The target is a GIY-YIG nuclease family protein from the PVC group of bacteria, or possibly one domain of it: MARVSLSESISASDPRPAAYALLSASRQYIYKGACRNLKERLRDHQAGRCPKTRHRRPLELLHFEYCRDYSEALKMETFLKSGQGRKMLKSLLSE

The starting binder is a nanobody: QVQLVESGGGLVQPGGRLRLSCAASGFTYPPQSVQWYRQSPGTERELVAAINSYLGSTDYGDSVKGRFTISRDNAKTTVYLEMNSLKPEDTATYYCSAQRRGREYWGRGTQVTVSS

Residues are numbered sequentially along each chain, without an antibody numbering scheme. The target site includes strand residues E60 to Y66, the loop residue R68, and a helical surface bearing E72, K75, M76, F79, M88 and L92. The binder's CDR3 lies against the strand, while its CDR2 reaches R68 and the helices.

All structures and outcomes here come from computation, with nothing measured in an assay. Each mutant is compared with the parent, meaning the best design so far, and substitutions always name binder residues.

The first mutant carries Q99L and E104M, both in CDR3. Q99 packs against target F64, while E104 only grazes F64 and Y66. It ranks far worse, and no reliable binding pose emerges. Greasier side chains might seem to suit these aromatic rings, but glutamine's polar tip could matter. The two effects cannot be separated.

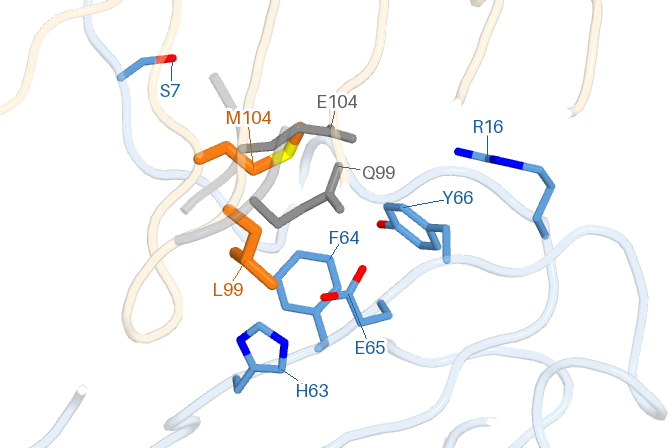
Q99L and E104M near target F64 and Y66, with old side chains gray, new ones orange and target residues blue. Only one of the repeated predictions is pictured each time, with dashes for its possible hydrogen bonds; the discussion ignores those that don't recur across predictions.

Next, S33K in CDR1 accompanies Q99V. S33 hydrogen-bonds to target E65, and Q99 rests on F64. The predicted effect is strongly negative, again without a dependable pose. Lysine could pair with glutamate in principle, but may be too long here. Alternatively, the loss of Q99, shared with the previous mutant, may be responsible.

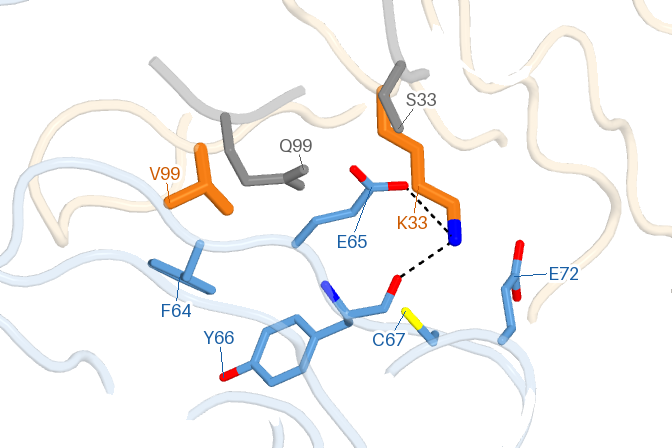
S33K and Q99V near target F64, E65 and Y66.

S33D alone replaces the hydroxyl that bonds to target E65. This mutant ranks worse, and its placement on the target is uncertain. The likely problem is that aspartate brings a negative charge up to glutamate while removing a hydrogen-bond donor.

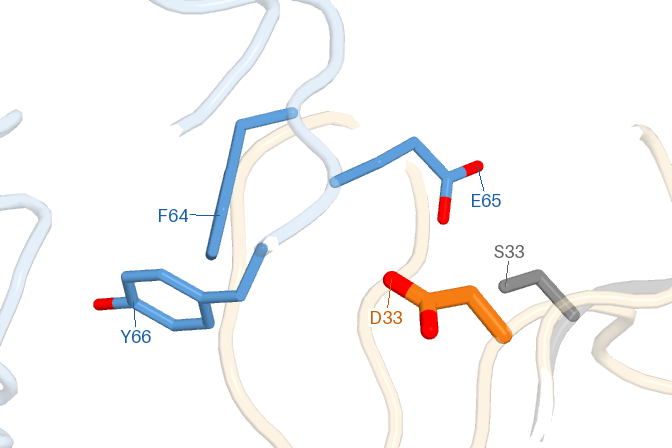
S33D beside target F64, E65 and Y66.

In CDR2, S57R changes a serine that hydrogen-bonds to target E72. The predicted effect is negative. Arginine forms a salt bridge with E72 but also approaches the positive K75, and binder L55 loses its packing on target K75 and M76. Repulsion and disturbed packing probably outweigh the new charge pair.

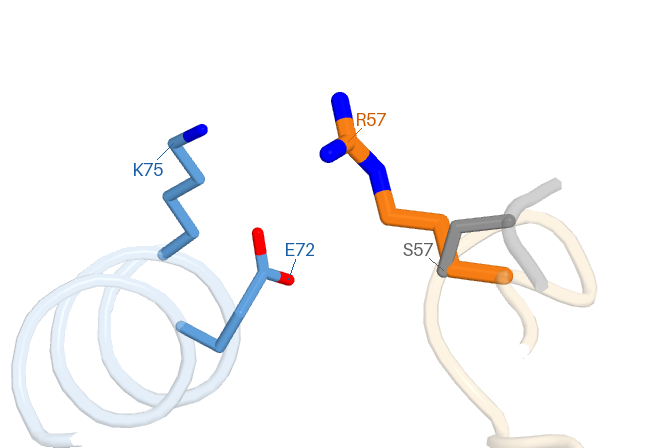
S57R with target E72 and K75.

Y54V shrinks a CDR2 tyrosine that spans target E65, M76, F79 and M88. The mutant ranks worse. Valine reaches only M76 and F79, and binder S33 loses its hydrogen bond to E65, although binder Y29 picks up M88. In this parent, the ring seems to supply support that its neighbors do not fully replace.

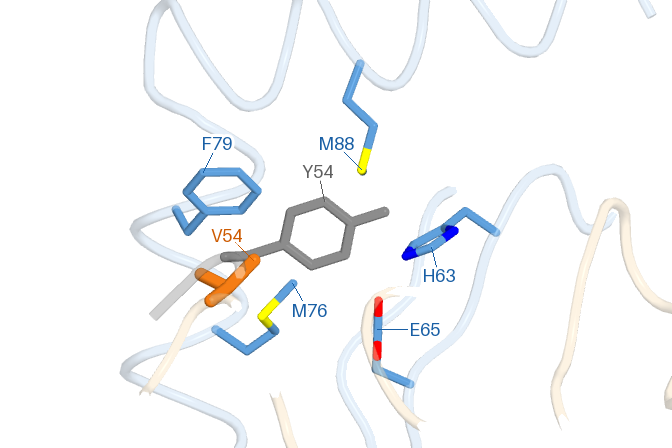
Y54V among target E65, M76, F79 and M88.

N52I alters a CDR2 asparagine that makes only glancing contact with target E65 and M76. The result is a large negative predicted effect, with no trustworthy pose. So little contact does not explain it, though asparagine may shape the loop or fit a space that a bulkier nonpolar residue cannot.

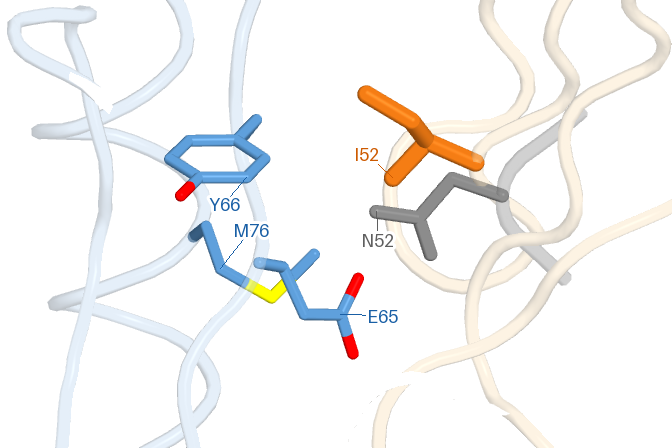
N52I near target E65, Y66 and M76.

N52W revisits that lightly touching position, together with R100N in CDR3. R100 packs on target L92 and forms a salt bridge with E95. This pair ranks far worse, and the complex cannot be modelled with confidence. Losing N52 may be enough, as the isoleucine suggests, so the cost of removing R100 remains unknown.

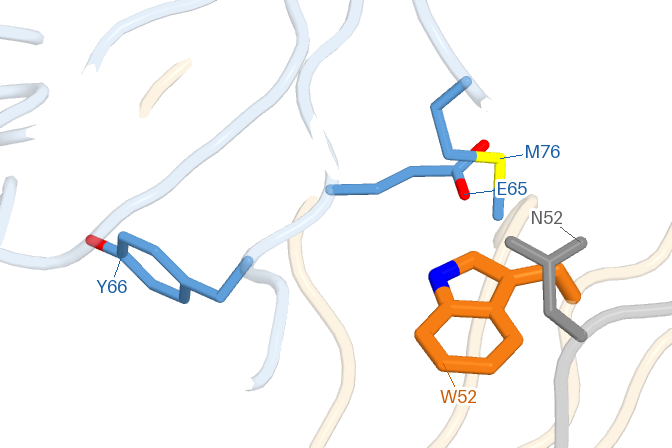
N52W near target E65, Y66 and M76.

D59F and E104D come next. D59, in CDR2, packs on target R68 and forms a salt bridge with it, while E104 skims F64 and Y66. The predicted effect is negative. F59 keeps the packing without the charge pairing, and D104 still makes little contact. Binder T28 gains target E95, but R101 and R103 lose contacts. The missing salt bridge is one plausible cause, though neither substitution is tried alone.

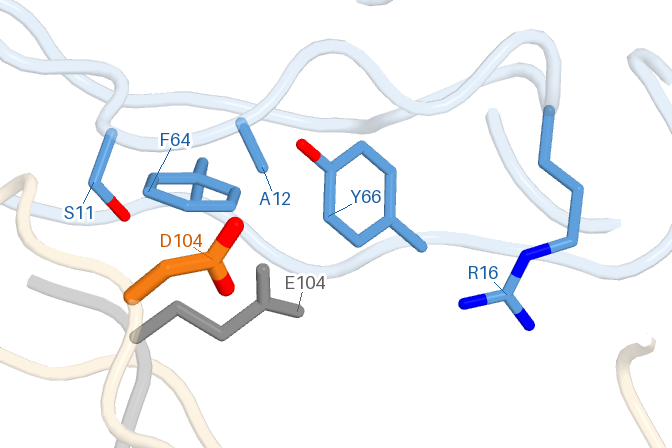
E104D near target S11, F64 and Y66.

Another mutant combines S57T, at the serine bonded to target E72, with E104M, at the glutamate brushing F64 and Y66. It ranks better and becomes the parent. T57 preserves the hydrogen bond, M104 packs on both rings, and binder T28 gains a hydrogen bond to target E95. Flexible, nonpolar methionine plausibly suits an aromatic surface, but threonine may contribute too. Since E104M is tolerated here, suspicion for the first mutant shifts toward Q99L.

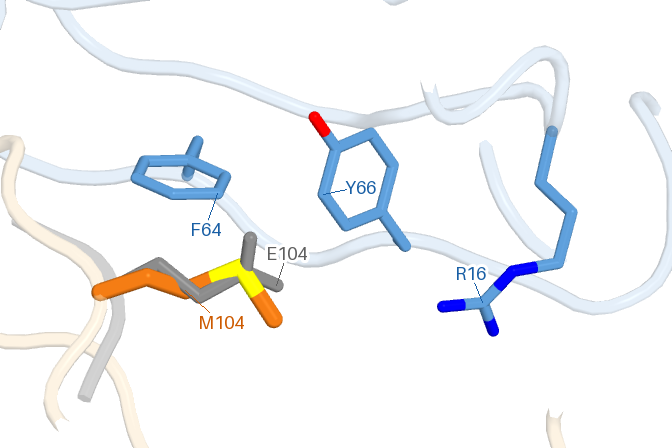
E104M with target R16, F64 and Y66.

S53F enlarges a CDR2 residue that has no persistent contact with the target. The predicted effect is positive, and F53 is carried forward. It makes no lasting contact either, but its neighbors rearrange: binder Q32 now packs on target E65 and F79, Y54 lets go of E65 and M88, and R100 leaves L92. The benefit is presumably indirect, perhaps through loop shape.

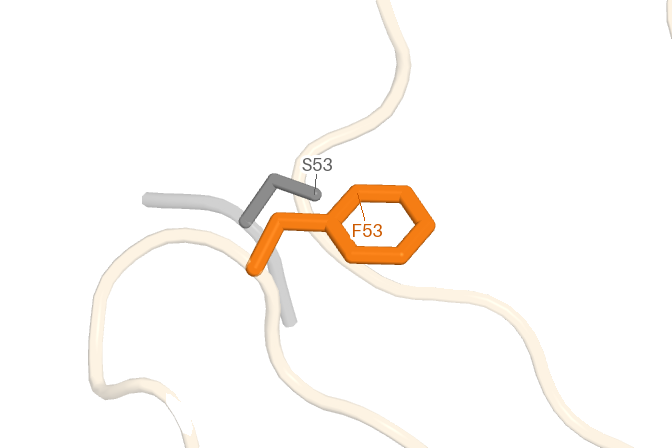
S53F, with no target residue close enough to draw.

Q32L and S33V change adjacent CDR1 residues. Q32 lies against target E65 and F79, and S33 donates its hydrogen bond to E65. Together they rank worse than the parent. L32 extends its packing to M76 and M88, while V33 touches E65 but cannot hydrogen-bond to it. Losing the hydroxyl may outweigh the added packing, consistent with the other replacements of S33.

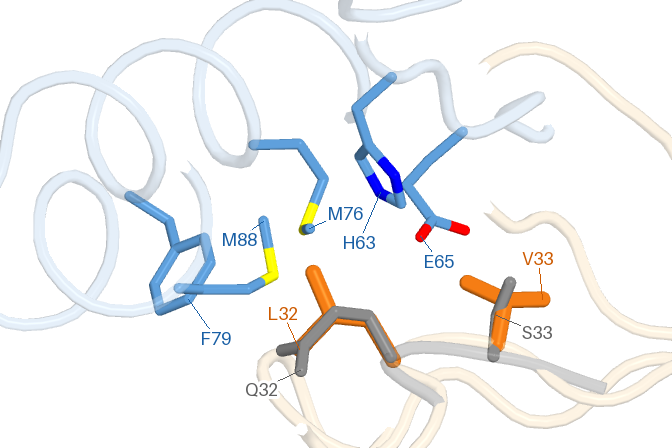
Q32L and S33V among target E65, M76, F79 and M88.

Y29R in CDR1 is paired with Y54W. Y29 packs on target M88 and S91, and Y54 on M76 and F79. The predicted effect is sharply negative. The binder shifts its pose, with R29 forming a salt bridge to target E95 and W54 moving onto H63, M88, L89 and L92. Binder Q32 loses E65 and F79. Tryptophan's bulk or arginine's attraction to E95 could be drawing the binder into a poorer fit.

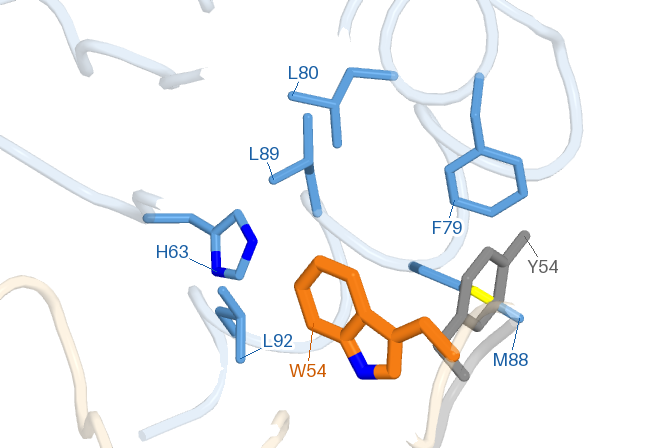
Y54W near target H63, M88, L89 and L92, with the old binder laid onto the new pose.

Y54V returns, now in a parent whose tyrosine packs only on target M76 and F79. This time it ranks better and is kept. Valine holds both contacts, while binder Q32 trades E65 for packing on M88 and a hydrogen bond to H63. Once F53 is present, the ring apparently has less to contribute, and trimming it may make room for Q32. A substitution's effect can reverse when its surroundings change.

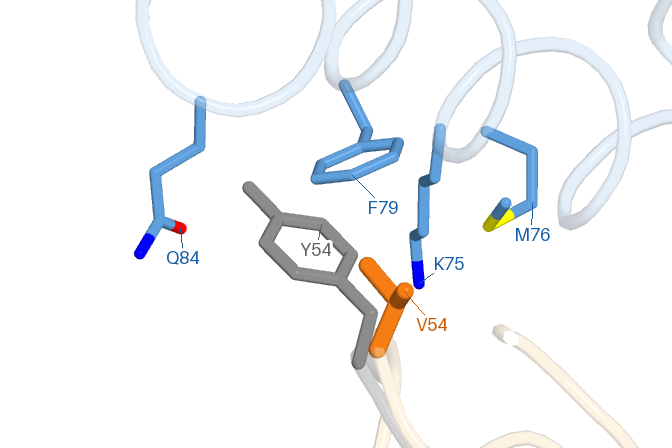
Y54V with target K75, M76, F79 and Q84.

T58E changes a CDR2 residue that hydrogen-bonds to target R68 through its backbone. The ranking is essentially unchanged, so the parent stays. E58 keeps that bond and adds no salt bridge. A backbone contact probably depends little on which side chain is attached.

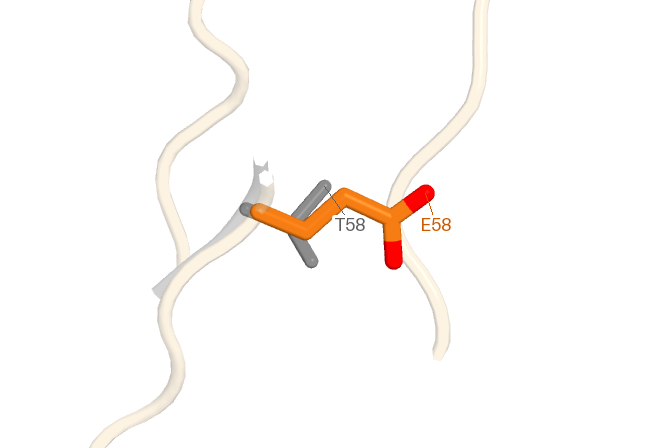
T58E, with no target residue near enough to be shown.

Y29P replaces the tyrosine resting on target M88 and S91. The predicted effect is neutral, and Y29 is retained. Proline packs on M88 and L92, while binder Q32 loses H63 and F79. These changes may balance out, suggesting that an aromatic ring is not essential here.

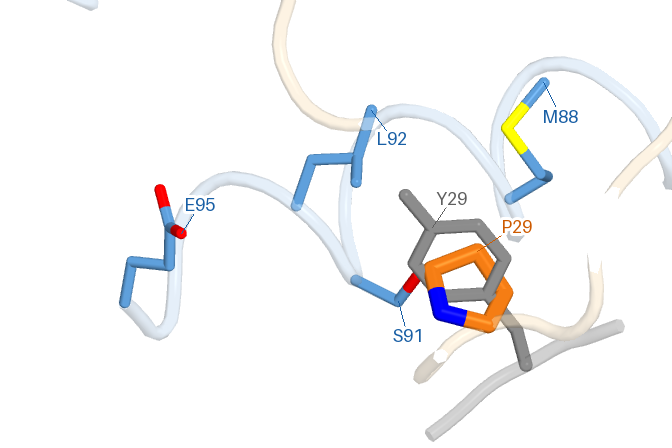
Y29P beside target M88, S91 and L92.

Q32L now comes with Y105L in CDR3. Q32 hydrogen-bonds to target H63 and packs on F79 and M88, whereas Y105 has no stable target contact. The mutant ranks better and replaces the parent. L32 gives up the hydrogen bond and packs on E65, F79 and M88, while L105 stays off the interface. Leucine plausibly suits this largely hydrophobic patch, and unlike the earlier Q32L mutant, this one retains S33. The parent differs too, however, and Y105L may help indirectly.

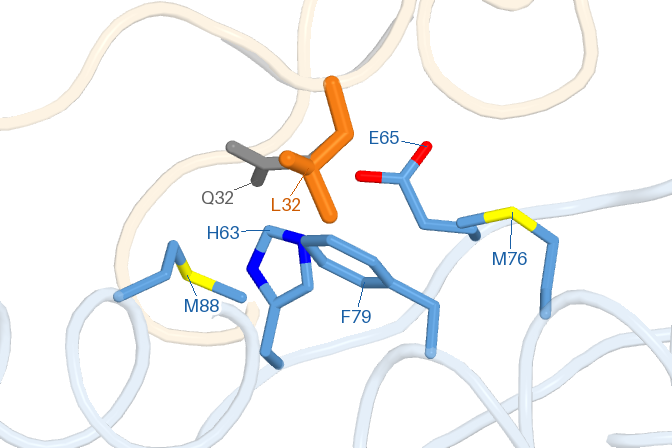
Q32L among target H63, E65, F79 and M88.

That mutant is the best design overall and ranks far better than the start. It carries Q32L, S53F, Y54V, S57T, E104M and Y105L: QVQLVESGGGLVQPGGRLRLSCAASGFTYPPLSVQWYRQSPGTERELVAAINFVLGTTDYGDSVKGRFTISRDNAKTTVYLEMNSLKPEDTATYYCSAQRRGRMLWGRGTQVTVSS

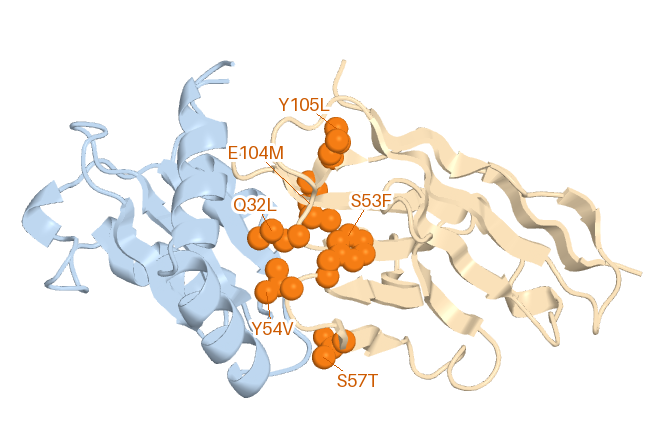
The final complex, with the target pale blue, the binder pale orange and side chains that differ from the start as orange spheres.

The predictions favor a binder that covers the target's M76, F79 and M88 with moderately sized hydrophobic side chains, here L32, V54 and L55, assisted by Y29. Small hydroxyl residues suit the nearby acids, with S33 bonding to target E65 and T57 to E72. Target F64 is met by glutamine at binder position 99 and methionine at 104, and R68 by D59 and the backbone of T58. In CDR3, R100 pairs with target E95, R101 pairs with E60, and G102 bonds backbone to backbone with L62, though none of these is tested alone.

The predictions also favor keeping N52 and the indirectly helpful F53. They argue against an acid facing target E65, a long positive side chain beside K75, and bulky nonpolar residues at binder position 52. With less certainty, because the substitutions come in pairs, they discourage replacing Q99 or D59 and combining arginine at 29 with tryptophan at 54. Position 54 is best judged together with its neighbors, since valine is favored there only after the surrounding contacts have rearranged.